The target is a bacterial protein annotated as calcium binding. Its site is an acidic surface formed by helices, loops and a short stretch of strand.

Target sequence: MARRVDQGKTRRAHTGPKRLSTRQLNELVEDAILDAHDESEQRVGFHAVLEEHLAVPFTTTILGMSVEVEGVDFNDAEEIVAICRRGRHRQLISLADLPLPSPPPRGWEWVQAYRHWIRGGR

The binder is a nanobody with this starting sequence: DVQLQESGGGLVQAGGSLRLSCAASGSTGSIGMMGWWRQAPGKEREFVARILANRNTKLADSVKGRFTISIDSAENTLALQMNRLKPEDTAVYYCFAKSRRSYWGQGTQVTVSS

Residues are numbered sequentially along each chain, not by an antibody scheme. All structures and binding changes described here are computational predictions rather than experimental observations.

The first candidate is p.Asn56Ile/p.Ser99Gly. In the binder's CDR2, Asn56 hydrogen-bonds to the backbone of target Asp76, while Ser99 in CDR3 grazes target Val44, Gly45 and Ala48. The pair is predicted to boost binding and becomes the working design. Ile56 rests against target Asp76 and Glu78, and Gly99 keeps the same light contacts. Better packing or less crowding could be responsible, but this comparison cannot separate them.

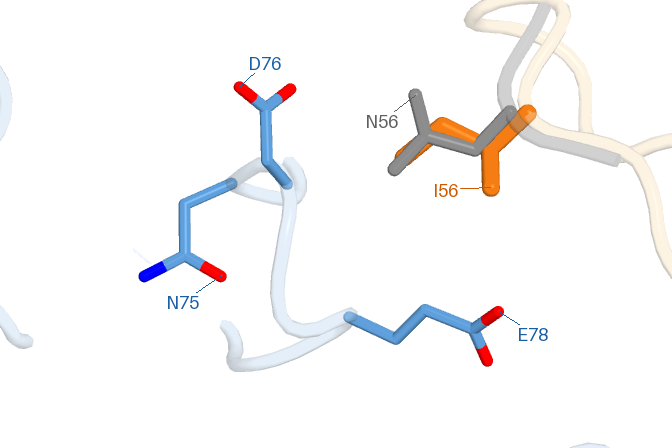
Substitution p.Asn56Ile beside target Asn75, Asp76 and Glu78, with the old side chain gray, the new one orange and target residues blue. Only one of the repeated predictions is pictured each time, with dashes for its possible hydrogen bonds; a bond that most other predictions lack is treated as absent in the text.

In p.Gly32Leu/p.Gly99Arg, two glycines gain side chains. Gly32 in CDR1 brushes target Val44, as does Gly99. The change is predicted to diminish binding sharply and is set aside. No reliable bound arrangement emerges, so crowding against the target helix is only a possible explanation.

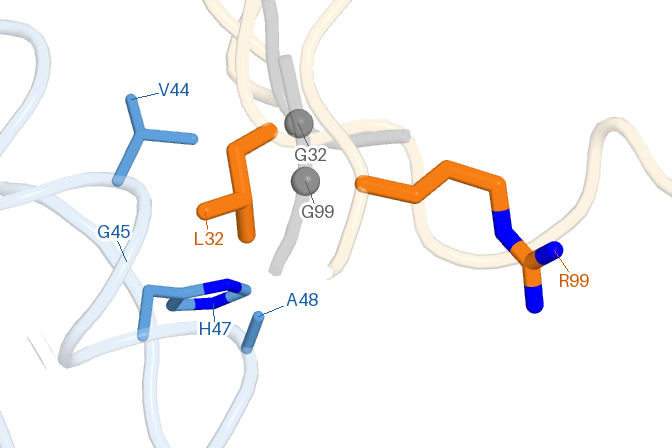
Substitutions p.Gly32Leu/p.Gly99Arg laid onto the earlier design's pose, with target Val44, Gly45, His47 and Ala48.

Candidate p.Lys98Ala shortens a CDR3 lysine that hydrogen-bonds to the backbone of target Leu34 and lies against Asp35, Ala36 and Val44. It is predicted to be strongly deleterious, so Lys98 stays. Alanine only skims target Val44, and binder Met33, Leu52 and Ile56 also lose packing. New hydrogen bonds from binder Asn54 and Ser102 to target Asp73 and Glu41, respectively, apparently cannot replace the lysine's reach and charge.

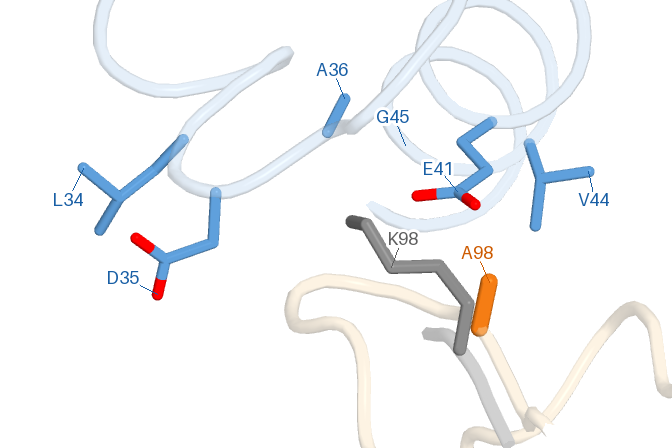
Substitution p.Lys98Ala among target Leu34, Asp35, Ala36, Glu41 and Val44.

Next comes p.Gly99Phe/p.Ser102Val, both in CDR3. Gly99 sits lightly on the target helix, and Ser102 packs and hydrogen-bonds with target Asp35. This candidate is predicted to diminish binding greatly and is dropped. The binder cannot be placed with confidence, leaving it uncertain whether the bulky ring, the lost hydroxyl or both are responsible.

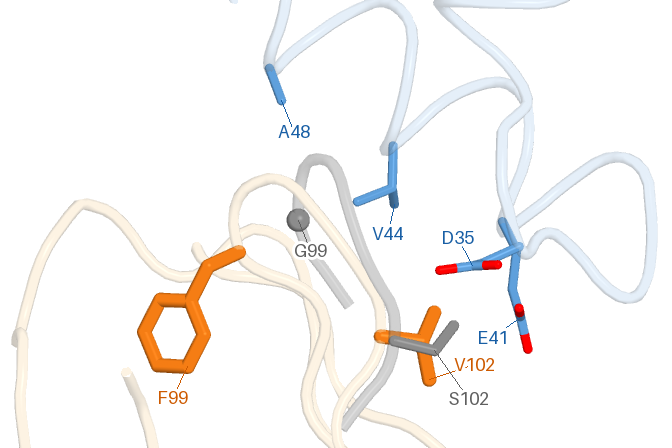
Substitutions p.Gly99Phe/p.Ser102Val overlaid on the earlier design's pose, near target Asp35, Glu41, Val44 and Ala48.

Candidate p.Ser30Leu/p.Ser102Arg replaces a CDR1 serine that just reaches target Ala48 and the serine bonded to target Asp35. It is predicted to be beneficial, and both substitutions are carried forward. Leu30 lies along target Glu51 and Glu52. Arg102 keeps a backbone hydrogen bond to target Asp35 and adds a salt bridge to Glu41. Together these gains seem to outweigh the packing that binder Phe96 and Trp104 lose around target His37 and Glu41.

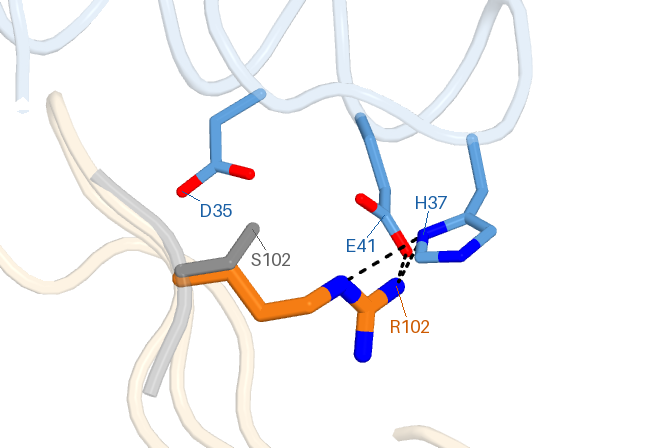
Substitution p.Ser102Arg with target Asp35, His37 and Glu41.

With p.Ile56Val/p.Arg100Leu, both CDR2 and CDR3 change. Ile56 touches target Asp76 and Glu78, while Arg100 forms salt bridges with target Asp31 and Glu52 and lies across Ala48 and Val49. The pair is predicted to be highly deleterious and is not kept. Val56 has no lasting contact, and Leu100 meets only target Ala32 and Val49. The lost salt bridges are a likely cause, though the shorter valine may contribute.

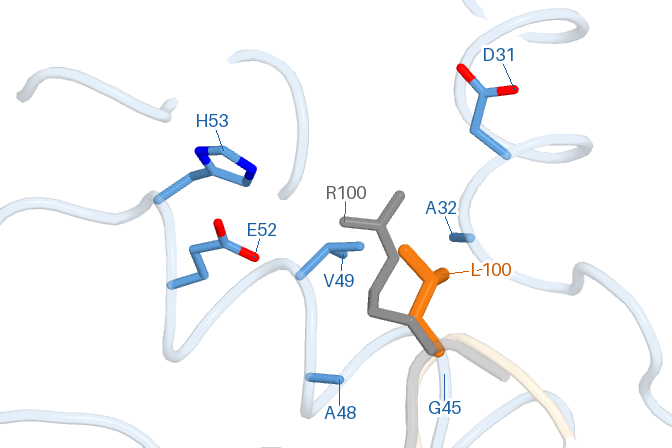
Substitution p.Arg100Leu amid target Asp31, Ala32, Ala48, Val49 and Glu52.

Candidate p.Gly99Ser restores the starting residue where glycine grazes target Val44, Gly45 and Ala48. It is predicted to diminish binding severely, so glycine remains. Serine makes the same faint contacts, while binder Leu30 shifts from target Glu52 to His47. The contacts hardly explain so large an effect. The loop may need glycine's small size or its freedom to adopt unusual backbone angles.

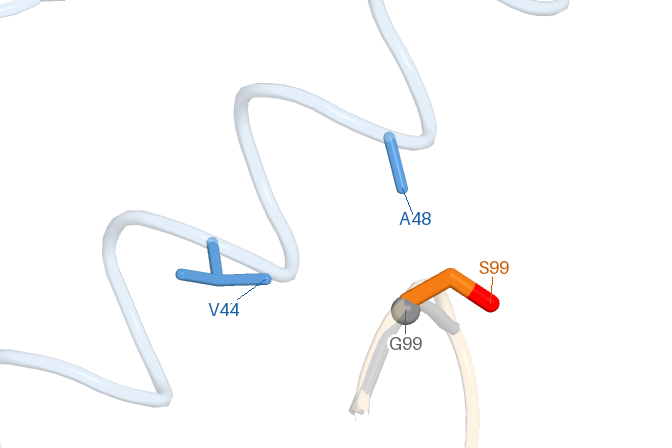
Substitution p.Gly99Ser opposite target Val44 and Ala48.

Adjacent residues change in p.Lys98His/p.Gly99Ala. Lys98 bonds to the backbone of target Leu34 and touches Asp35, Ala36, Glu41 and Val44, while Gly99 faces the helix. The candidate is predicted to be strongly deleterious and is discarded. His98 keeps the packing but bonds to the backbone of target Glu41 instead, and Ala99 makes only slight contact. Binder Arg102 loses its backbone bond to target Asp35, and binder Leu30 leaves target Glu52. Lost charge, an added methyl group or both may unsettle the loop.

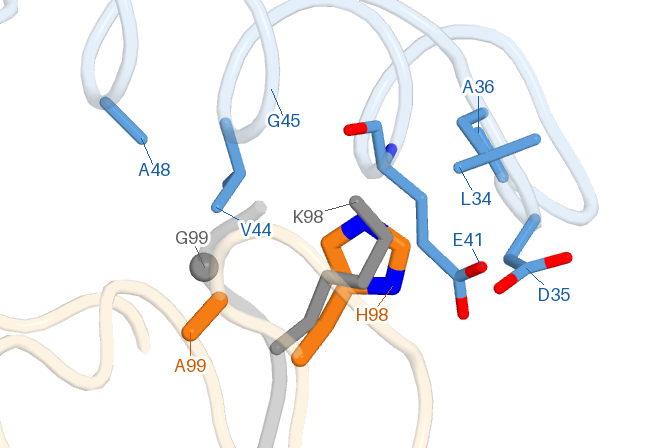
Substitutions p.Lys98His/p.Gly99Ala beside target Leu34, Asp35, Ala36, Glu41, Val44 and Gly45.

In p.Arg101Lys/p.Arg102Glu, one CDR3 arginine scarcely meets target Asp35, while the other, Arg102, bonds to it and pairs with target Glu41. The change is predicted to diminish binding greatly, and both arginines stay. Lys101 remains peripheral. Glu102 hydrogen-bonds to target His37 but brings negative charge close to Glu41, which also loses contact with binder Lys98. Repulsion in place of a salt bridge is plausible, though not tested alone.

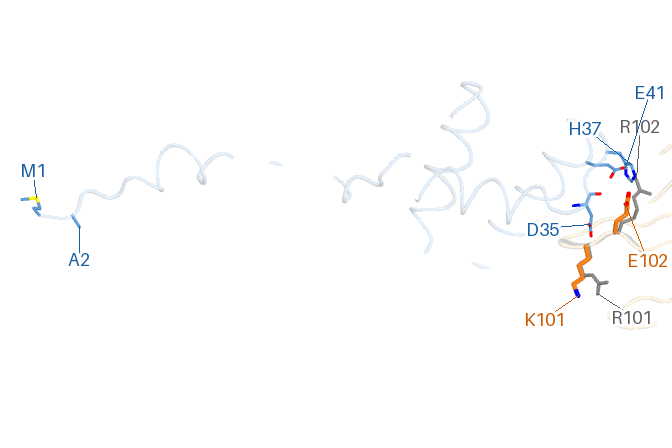
Substitutions p.Arg101Lys/p.Arg102Glu near target Asp35, His37 and Glu41.

Candidate p.Gly32Arg alters the CDR1 glycine that brushes target Val44. It is predicted to be deleterious, and the working design is unchanged. Arg32 does pack against target Val44 and His47 and forms a salt bridge with Glu51, but binder Lys98 loses contact with target Glu41. Accommodating the arginine may disturb the existing fit more than its contacts repay.

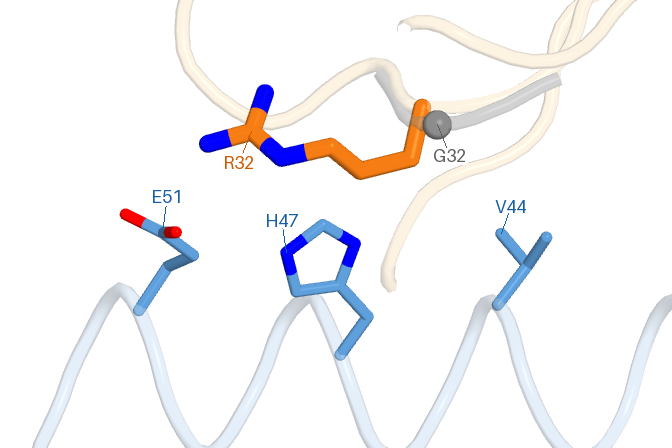
Substitution p.Gly32Arg with target Val44, His47 and Glu51.

Candidate p.Lys98Asn/p.Arg100Leu replaces the lysine bonded to the backbone of target Leu34 and the arginine paired with target Asp31 and Glu52. It is predicted to diminish binding sharply and is dropped. No dependable pose is available for reading contacts, but removing these positive charges probably weakens attraction to the acidic site.

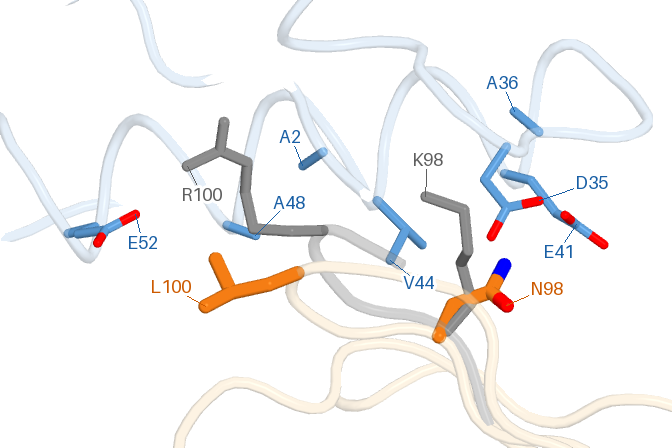
Substitutions p.Lys98Asn/p.Arg100Leu placed on the earlier design's pose, with target Asp35, Ala36, Glu41, Val44, Ala48 and Glu52.

In p.Gly29Ser/p.Arg102Lys, the CDR1 glycine has no persistent target contact, whereas the arginine engages target Asp35 and Glu41. The pair is predicted to be about neutral and is not adopted. Ser29 also lacks a steady partner, and Lys102 reproduces the arginine's contacts, salt bridge included. This suggests that either long, positive side chain suits position 102.

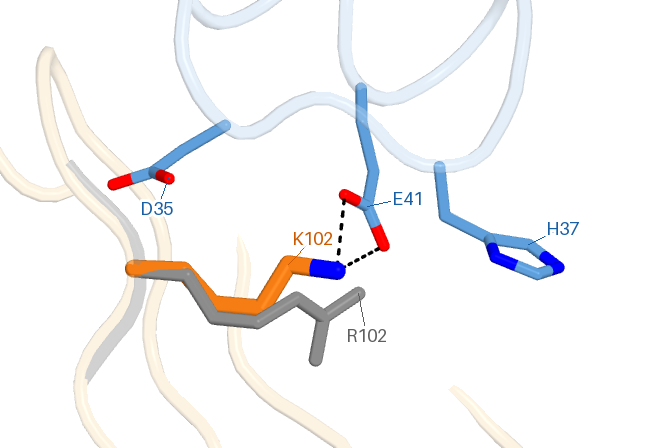
Substitution p.Arg102Lys beside target Asp35, His37 and Glu41.

Next is p.Leu30Met/p.Arg50Leu. Leu30 rests on target Glu51 and Glu52, and Arg50 in CDR2 hydrogen-bonds to target Ser40 and forms a salt bridge with Glu78. The candidate is predicted to be highly deleterious and is set aside. Met30 retains only target Glu52, Leu50 has no stable contact, and binder Trp37 comes away from target His37. Losing the arginine's polar interactions probably matters, but the methionine's share is unknown.

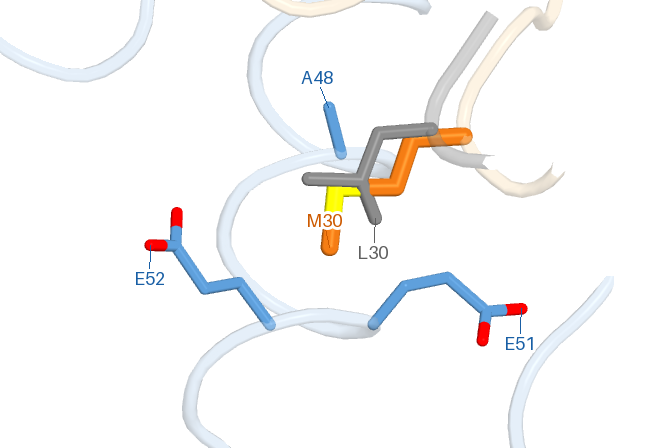
Substitution p.Leu30Met near target Ala48, Glu51 and Glu52.

Candidate p.Leu30Trp/p.Gly99Ala enlarges both the leucine on target Glu51 and Glu52 and the glycine facing target Val44, Gly45 and Ala48. It is predicted to diminish binding greatly, and neither substitution is kept. Trp30 lies against target His47, Ala48 and Glu51, giving up Glu52, while Ala99 keeps the glycine's light contacts. Given the serine result at position 99, alanine could account for the loss, so tryptophan cannot be judged separately.

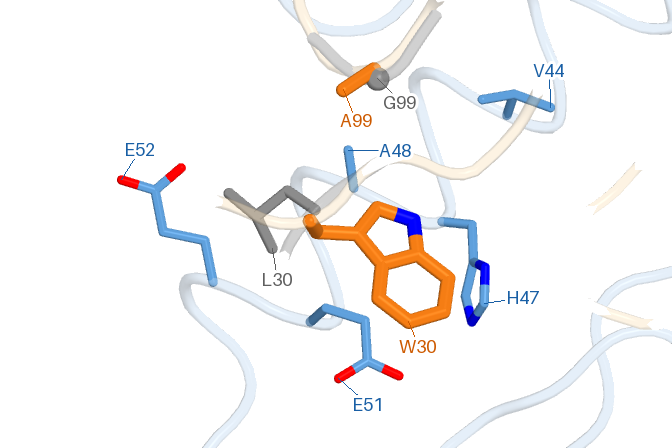
Substitutions p.Leu30Trp/p.Gly99Ala along target Val44, His47, Ala48, Glu51 and Glu52.

Candidate p.Arg100Lys exchanges the arginine that bridges target Asp31 and Glu52 and covers Ala48 and Val49. It is predicted to be strongly deleterious, so arginine stays. Lysine holds target Asp31 and Val49 but loses Glu52 and Ala48, and binder Arg102 loses its backbone bond to target Asp35. Charge alone seems insufficient here: arginine's longer reach and broad guanidinium group probably let it span the acids.

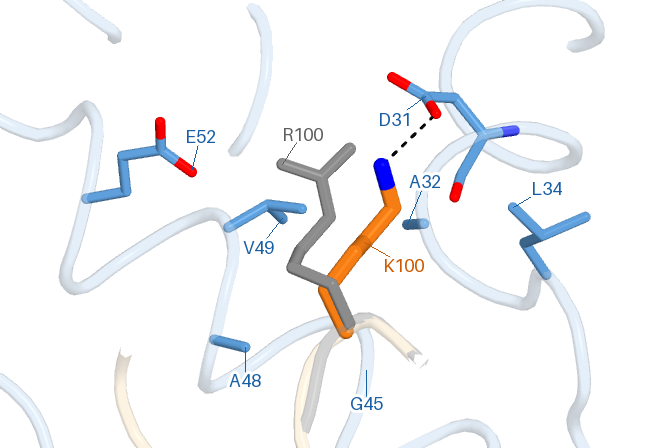
Substitution p.Arg100Lys among target Asp31, Ala48, Val49 and Glu52.

In p.Leu52Ile, a CDR2 leucine resting on target Glu78 becomes its isomer. The substitution is predicted to boost binding and enters the working design. Ile52 keeps that contact and also reaches target Val44 and Phe74. Binder Arg55 gains a salt bridge to target Asp73 and a hydrogen bond to the backbone of Phe74. Branching nearer the backbone appears to fit this hydrophobic patch better and may settle the loop against the strand.

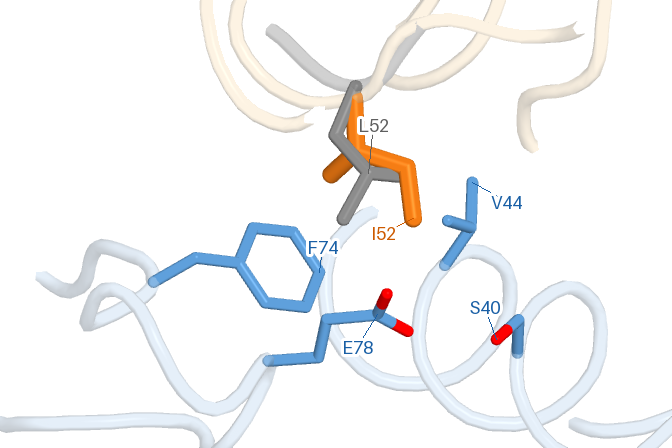
Substitution p.Leu52Ile with target Ser40, Val44, Phe74 and Glu78.

The best design overall carries p.Ser30Leu/p.Leu52Ile/p.Asn56Ile/p.Ser99Gly/p.Ser102Arg. The combination is predicted to boost binding greatly over the start, with a confidently modelled interface.

Final sequence: DVQLQESGGGLVQAGGSLRLSCAASGSTGLIGMMGWWRQAPGKEREFVARIIANRITKLADSVKGRFTISIDSAENTLALQMNRLKPEDTAVYYCFAKGRRRYWGQGTQVTVSS

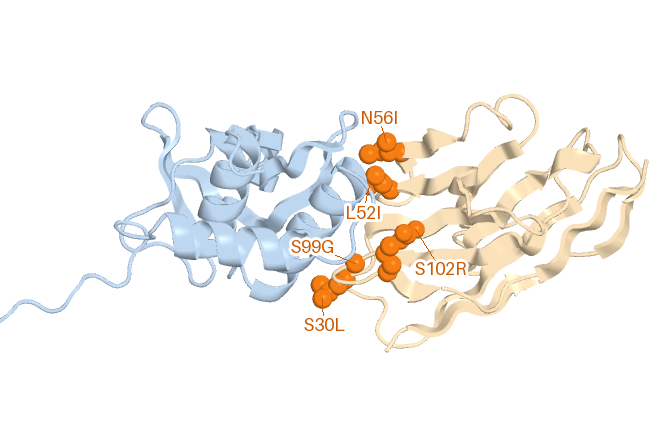
The whole final complex, with the target pale blue, the binder pale orange and side chains that differ from the start as orange spheres.

The predictions favor a binder that meets this acidic surface with precisely placed positive charges. In CDR3, that means arginine specifically at 100, spanning target Asp31 and Glu52; lysine at 98, against target Ala36 and Val44; and arginine or lysine at 102, paired with target Glu41. In CDR2, Arg50 pairs with target Glu78 and Arg55 with target Asp73 and Asp76, though neither is tested alone.

Around these charges, the predictions favor medium-sized hydrophobic side chains, most clearly isoleucine at 52 against target Val44 and Phe74. Binder Leu30 and Ile56 have support only from paired substitutions, and the unchanged Met33 covers target Ser40, Glu41 and Val44. Glycine is preferred at binder positions 99 and 32, next to the target helix. The changes to avoid are even a small side chain at 99, bulk at 32, negative charge at 102, and removal of the basic residues at 98, 100 and probably 50.